# Shaping a minibinder for RlpA

RlpA is a bacterial endolytic transglycosylase that cuts cell-wall peptidoglycan. The site considered here is mostly loops, with a few strand residues, and mixes aromatic, aliphatic and charged side chains.

Target sequence: MTNIRRSTFTVATIVALAAFLPLSAHAASSCGGASWYALHSKTASGERMNPSLLTAAHKSLRFGTKLKVTNAKNGKSVVVRINDRGPFIRGRVLDLSKAAAQNIGMIRSGHGKVCYEIIG

Starting binder, 65 residues: EYEKAEKKFKKKYPHMYKSPMKVLPYEDFSEEEEKKIMKDMQPEVAKDFKEFIKDFKKYKKEQQQ

Predicted structure:
């Protein structure tokens, strides 16, 4: 019984290394305003918006691009996948899913300053 | 007036209004930027984006009179 393994430990190790890299790597991130949305509609990629997934909208990054998004006010970060287009307003760089905004403490404010770094 | 225009655009082009906003969310893009933005979009979404651009430019022109 005790030798039965749910051995996903290898995956956990890889995730820990990935988390290290974004922290120390680059100041080549982009910063700007962000908000979040929870509409259940088809995204520009064709994927249905699911507020519980960690996704975001970006003006021009390829769908599937992964970003580490950091809330500039509290330093919390989340990794999102680009699956939608927008926002199309000067000074706004991302619209986050509800789950992504929740992970970085941005739900109550509804908007905030973020910086992001492309990680894949 | 402005709120009425925003409500109309929001109803016609929901893909352009992801969050609750009080301003029409359009940035001036070059034709090359518009192509890049539409790349990999679903065809029906790309068509709506083109129509939104056309309608919004017309709206802006009318407001300058």
């Amino acid at each position: 019984m005790t030798n039965i393994r749910r051995s996903t430990f290898t995956v956990a190790t890889i995730v820990a290394l990935a988390a290290f890299l974004p922290l120390s790597a680059h100041a080549a991130s982009s910063c700007g305003g962000a908000s979040w949305y929870a509409l259940h509609s088809k995204t520009a990629s064709g994927e249905r918006m699911n507020p519980s997934l960690l996704t975001a909208a970006h003006k021009s990054l390829r769908f599937g691009t992964k970003l580490k998004v950091t809330n500039a006010k509290n330093g919390k970060s989340v990794v999102v996948r680009i699956n939608d287009r927008g926002p199309f307003i000067r000074g706004r760089v991302l619209d986050l899913s509800k789950a992504a905004a929740q992970n970085i403490g941005m739900i109550r404010s509804g908007h905030g300053k973020v910086c992001y770094e492309i990680i894949g | 007036e402005y709120e009425k225009a925003e409500k109309k655009f929001k109803k016609k082009y929901p893909h352009m209004y992801k969050s609750p906003m009080k301003v029409l969310p359009y940035e001036d893009f070059s034709e090359e930027e518009e192509k890049k933005i539409m790349k990999d979009m679903q065809p029906e979404v790309a068509k709506d984006f083109k129509e939104f651009i056309k309608d919004f430019k017309k709206y802006k022109k009318e407001q300058q009179q």

Structures and effects on binding all come from computation, with no experiment behind them. Each variant mutates the running best, initially the starting binder, which the modelling cannot place reliably on RlpA.

## The binder's helices and connecting loops

What follows from leucine in place of Met41 and glutamate in place of Phe49? The pair is predicted to weaken binding. These sites lie in a loop and the fourth helix, but neither design docks convincingly, so contacts offer no explanation.

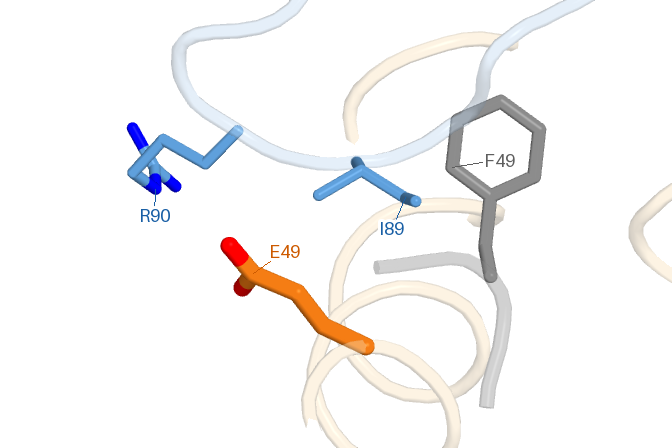
Glutamate in place of Phe49 near target Ile89 and Arg90, with the old binder laid onto the new pose (old side chain gray, new orange, target blue). These views use one predicted model apiece and draw its polar contacts as dashes; the text follows the consensus of the predictions, so the two can differ.

How does phenylalanine in place of Lys18 fare alongside valine in place of Phe29? The result is a predicted loss. The second helix gains a ring and a loop loses one, while the binder's placement stays uncertain.

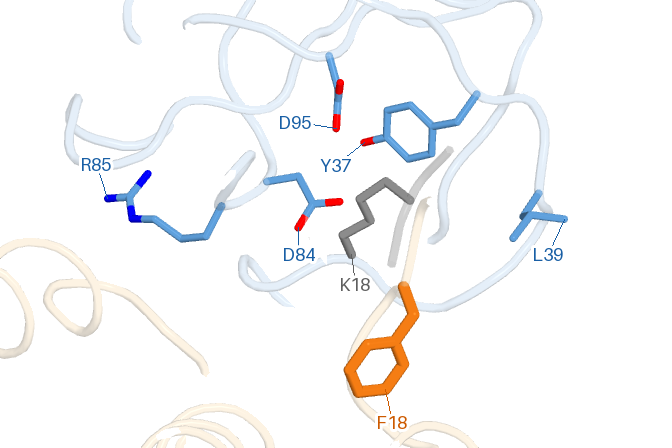
Phenylalanine in place of Lys18, with target Tyr37, Leu39 and Asp84.

What about glutamine in place of Lys18, with serine in place of loop residue Gln42? This is predicted to be harmful. There is again no dependable pose from which to read a cause.

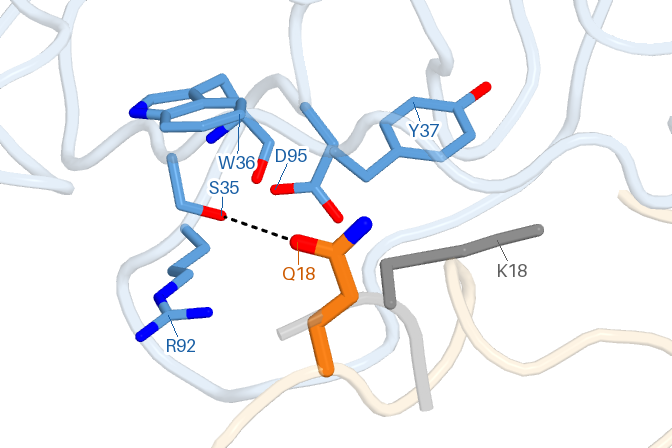
Glutamine in place of Lys18 near target Trp36, Tyr37 and Asp95, with the old binder laid onto the new pose.

What comes of glutamate in place of Asp28 and methionine in place of Ile37? Together they give a predicted gain and become the running best. A credible pose emerges: the backbone of loop residue Glu28 hydrogen-bonds to target Arg90, while Met37, in the third helix, rests against target Lys59 and Phe88 and bonds through its backbone to Arg85. Neither mutation can be credited alone.

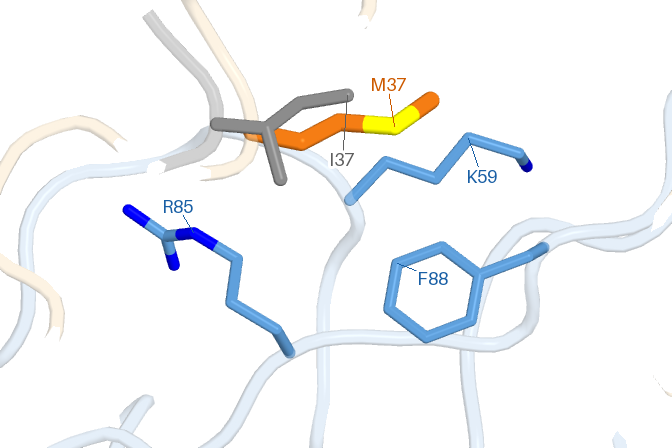
Methionine in place of Ile37, with target Lys59, Arg85 and Phe88.

## Around target Arg85 and Arg62

What happens with tyrosine in place of Met41 and methionine in place of Phe49? A large predicted loss follows. Met41 lies against target Arg85 and Phe49 against target Phe88 in the running best, but the variant has no trustworthy pose.

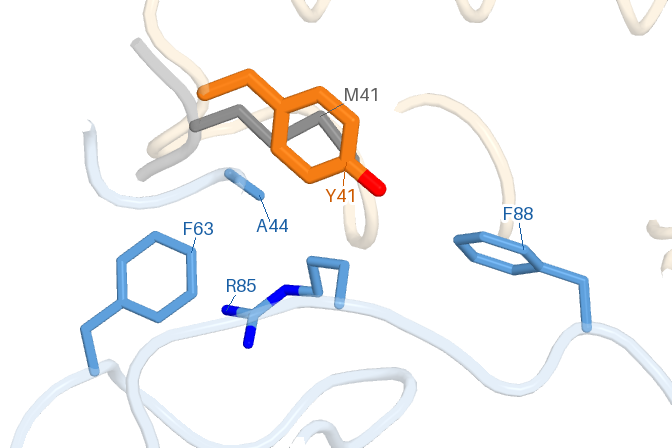
Tyrosine in place of Met41, with target Ala44, Phe63, Arg85 and Phe88.

And tyrosine in place of Met41 alone? It too is predicted to weaken binding greatly, so this mutation suffices to unsettle the pose. A flexible methionine can probably follow the stem of target Arg85 where a rigid ring cannot.

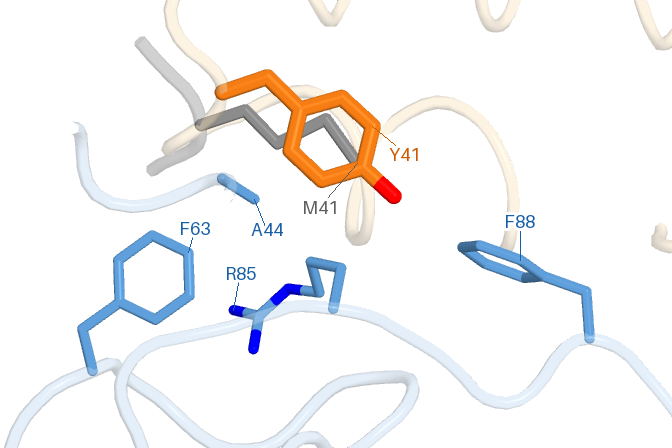
Tyrosine in place of Met41 as a single mutation, with target Phe63 and Arg85.

What do histidine in place of Leu24 and arginine in place of Lys39 do? They are predicted to be harmless, and the running best stands. Either residue at loop position 24 only grazes target Ile89. Arg39 gives up the lysine's backbone hydrogen bond to target Arg85 and leans on target Arg62, where added contact may offset repulsion between positive charges.

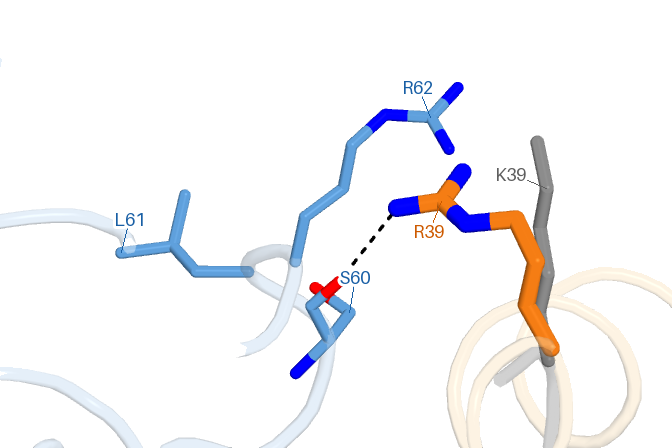
Arginine in place of Lys39, with target Ser60, Leu61 and Arg62.

## The target's Phe88 and Ala44 loops

How does the binder take isoleucine in place of both Glu27 and Val45? Binding is predicted to weaken, and the pose becomes doubtful. Loop residue Glu27 touches target Ile89, pairs backbones with Phe88 and hydrogen-bonds to the Arg90 backbone, while Val45 meets target Ala44. Lost polar bonding or added bulk could be responsible.

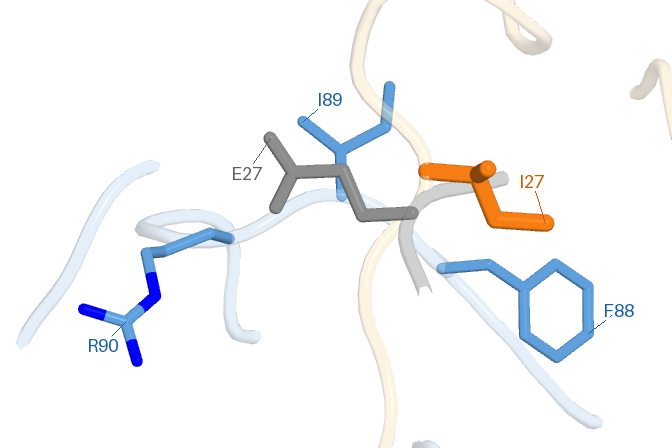
Isoleucine in place of Glu27, with target Phe88, Ile89 and Arg90.

What about alanine in place of Val45? It is predicted to be harmless and is not carried forward. Alanine still reaches target Ala44 from the fourth helix, and binder Val23 picks up contact with target Ile89. A methyl group seems enough at position 45.

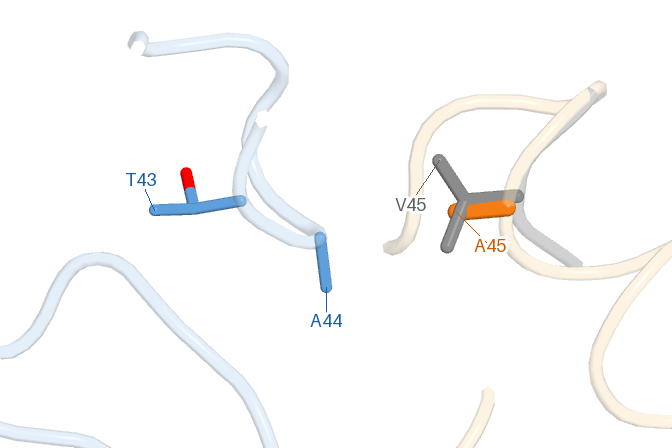
Alanine in place of Val45, with target Thr43 and Ala44.

What does tryptophan in place of Phe49 bring? It brings a predicted loss. Phenylalanine sits against target Phe88, whereas the tryptophan variant cannot be placed with confidence. The larger ring may crowd the interface or the binder's own core.

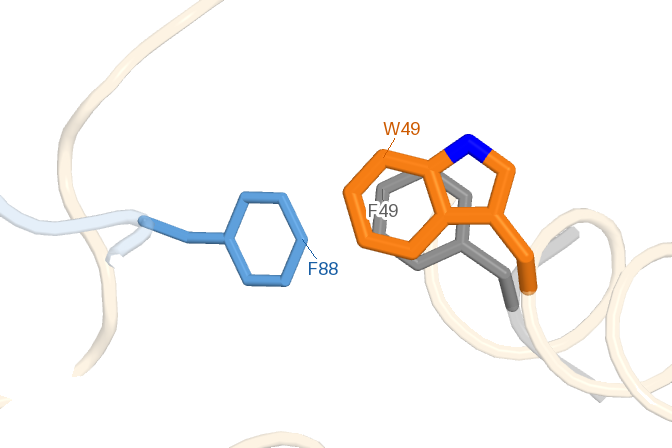
Tryptophan in place of Phe49, with target Phe88.

How do glutamine in place of Glu28 and leucine in place of Gln42 compare? They are predicted to be harmful, leaving the docking uncertain. Binder Gln42 pairs backbones with target Ala44, hydrogen-bonds to the Ser45 backbone and lies along Ser45 and Gly46. Leucine has no polar group to offer this loop, though the change at Glu28, whose backbone bonds to target Arg90, may contribute.

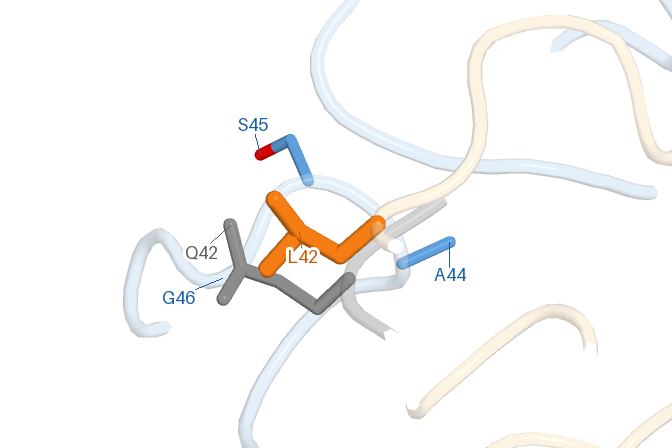
Leucine in place of Gln42, with target Ala44, Ser45 and Gly46.

What of arginine in place of Gln42, with isoleucine in place of Glu44? This is a predicted loss, with no reliable pose. Glu44, in the fourth helix, forms a salt bridge with target Lys42. Removing that acid while adding a positive charge nearby plausibly suits the lysine poorly.

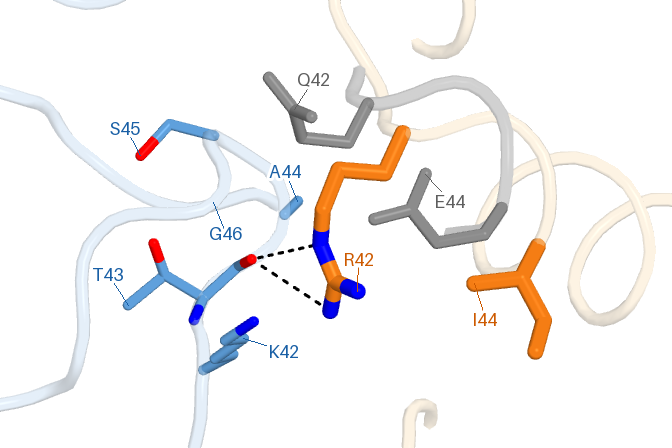
Arginine in place of Gln42 and isoleucine in place of Glu44, with target Lys42 through Gly46.

## Target Phe63, Phe88 and their neighbours

What results from tryptophan in place of Pro25 and phenylalanine in place of Asp40? Binding is predicted to weaken sharply, and no clear pose remains. Pro25 only brushes target Phe88 and Ile89, and Asp40 contacts target Phe63. The large rings may clash with the target or reshape these binder loops.

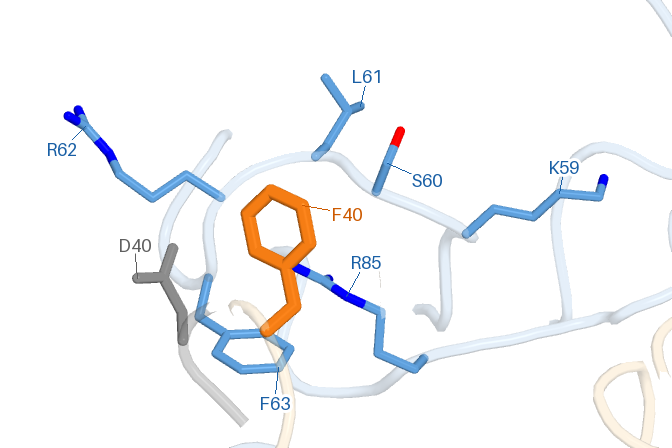
Phenylalanine in place of Asp40 near target Arg62 and Phe63, with the variant laid onto the earlier pose.

What does leucine in place of Pro20 do? It gives a large predicted gain and becomes the running best. Proline hardly reaches target Trp36, whereas leucine settles against target Phe88. Leucine probably suits both that nonpolar ring and the second helix better.

The pose also shifts. Binder Tyr13 now meets target Lys42, and Pro14 meets target Leu39 and Ser41. Binder Met16 leaves target Phe88, and Lys18 loses target Tyr37 and its salt bridge to Asp84.

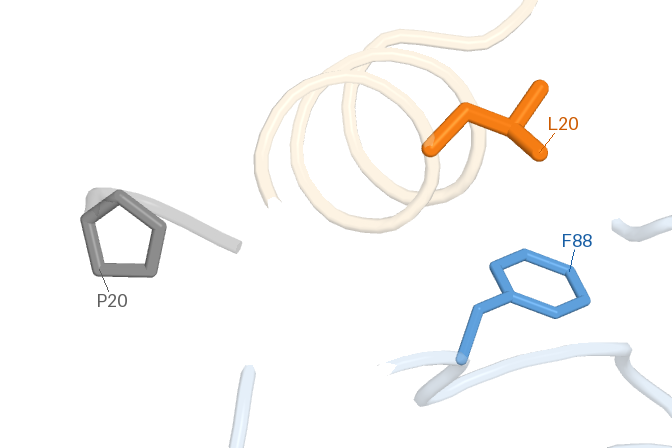
Leucine in place of Pro20 beside target Phe88, with the old binder laid onto the new pose.

How do histidine in place of Phe29 and glutamate in place of Asp40 fare? They cause a large predicted loss and an unreliable pose. Phe29 lies against target Phe88, and Asp40 now bridges to target Arg62 while touching Phe63. A more polar ring or a longer acid could spoil this fit.

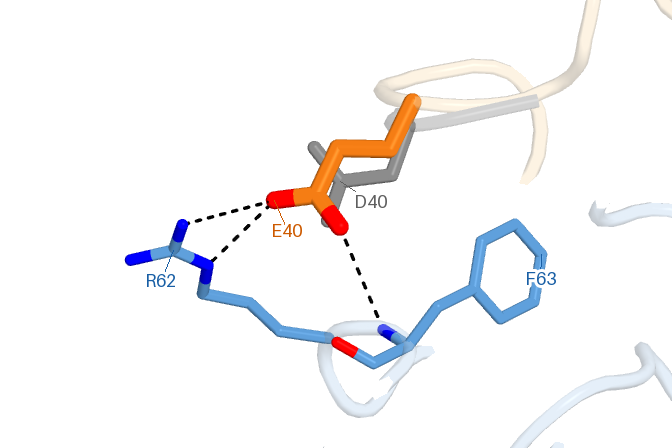
Glutamate in place of Asp40, with target Arg62 and Phe63.

What about aspartate in place of Glu33 and glutamate in place of Val45? This is predicted to be very harmful, and the placement turns uncertain. Glu33, in the third helix, scarcely meets target Lys59. Putting a charge where valine covers target Ala44 is the likelier cause, though it is not tested alone.

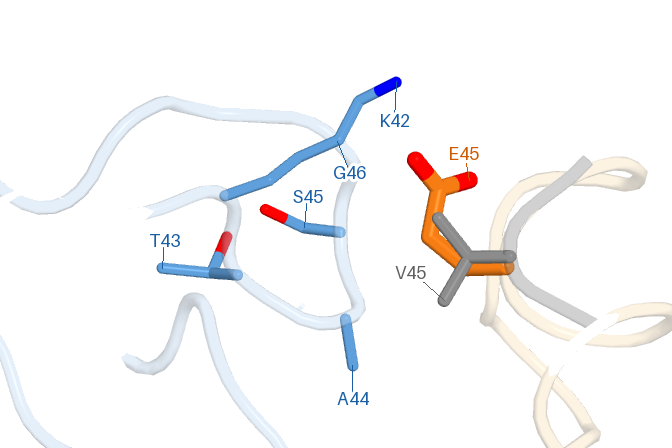
Glutamate in place of Val45, with target Lys42, Thr43 and Ala44.

## From the target's strands to its loops

What follows from leucine in place of Lys12 and glutamate in place of His15? The predicted loss is large. Position 12, in the first helix, stays marginal beside target Lys42. His15, in the second, touches target Tyr37 and Asp95 and hydrogen-bonds to Asp84 and Asp95. Glutamate contacts target Tyr37 and Leu39 but loses those bonds, and the aspartates probably repel it. New contacts from binder Met16 and Ser19 to target Phe88 do not compensate.

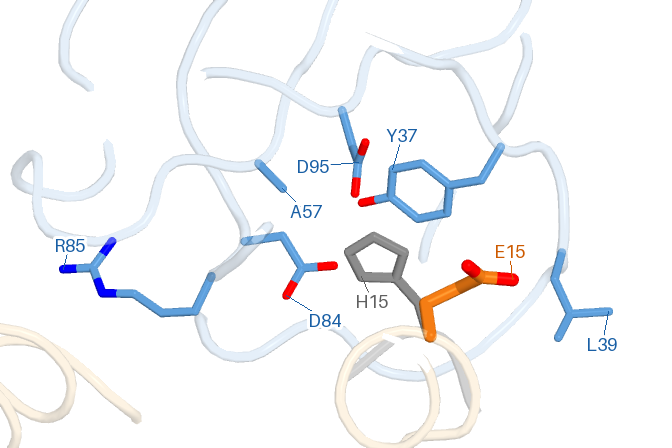
Glutamate in place of His15, with target Tyr37, Leu39, Asp84 and Asp95.

What happens with isoleucine in place of Met37 and asparagine in place of Gln42? The pair is predicted to strengthen binding and becomes the running best. The restored Ile37 keeps methionine's contacts and adds packing against target Arg85. Asn42 still touches target Gly46 but trades a hydrogen bond to Lys42 for backbone pairing with Ala44. Binder Met41 loses target Phe63. Either mutation, or both, could supply the gain.

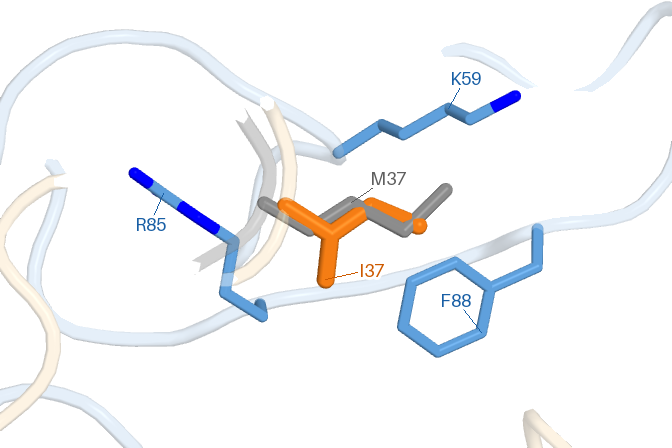
Isoleucine in place of Met37, with target Lys59, Arg85 and Phe88.

What do glutamine in place of Ser19 and leucine in place of Lys36 change? Predicted binding stays about level, so neither is kept. Gln19, in the second helix, adds target Pro87 to serine's contact with Phe88, and binder Met16 also reaches that ring. Position 36, in the third helix, remains peripheral beside target Ser60 and Arg85. More contact need not mean a better predicted interface.

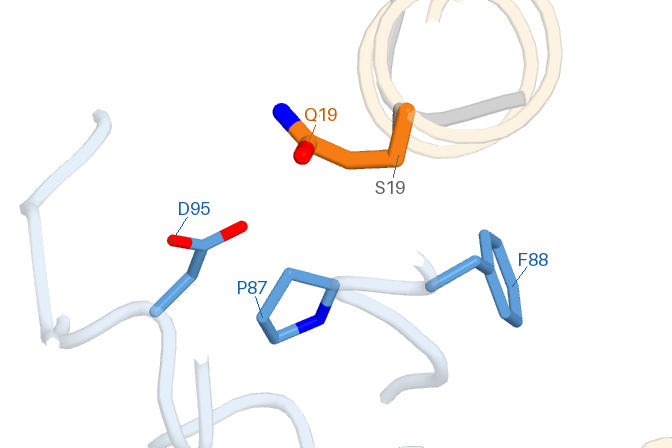
Glutamine in place of Ser19, with target Pro87 and Phe88.

## What RlpA wants from a binder

The best design overall carries leucine in place of Pro20, glutamate in place of Asp28 and asparagine in place of Gln42. It docks confidently and is predicted to bind far better than the start.

Final binder: EYEKAEKKFKKKYPHMYKSLMKVLPYEEFSEEEEKKIMKDMNPEVAKDFKEFIKDFKKYKKEQQQ

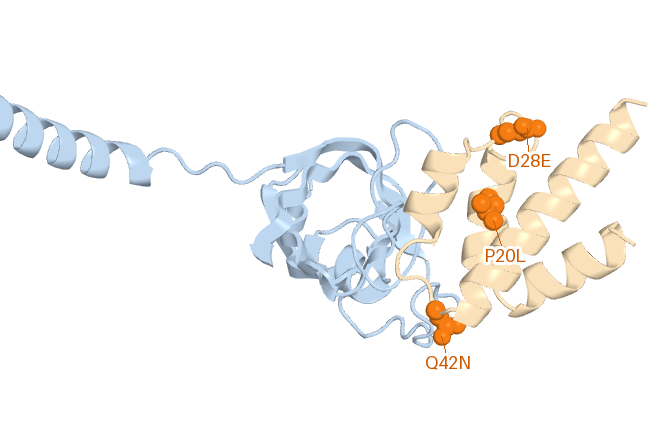
The final complex, with the target pale blue, the binder pale orange and side chains that differ from the start as orange spheres.

The predictions favor nonpolar cover for target Phe88, supplied by binder Leu20, Val23, Phe29 and Ile37, with the clearest evidence for Leu20. Beside target Arg85 they favor a flexible methionine at binder position 41, and against target Ala44 a small nonpolar residue at 45.

The favored polar partners, judged from contacts and paired mutations, are binder His15 for target Asp84 and Asp95, Asp40 for target Arg62, Glu44 for target Lys42, and an amide at 42 along the target's Ala44 loop.

The predictions argue against tyrosine at binder position 41 and tryptophan at 49. Less certainly, they also disfavor acids at 15 or 45, a longer or bulkier residue at 40, and leucine or arginine at 42.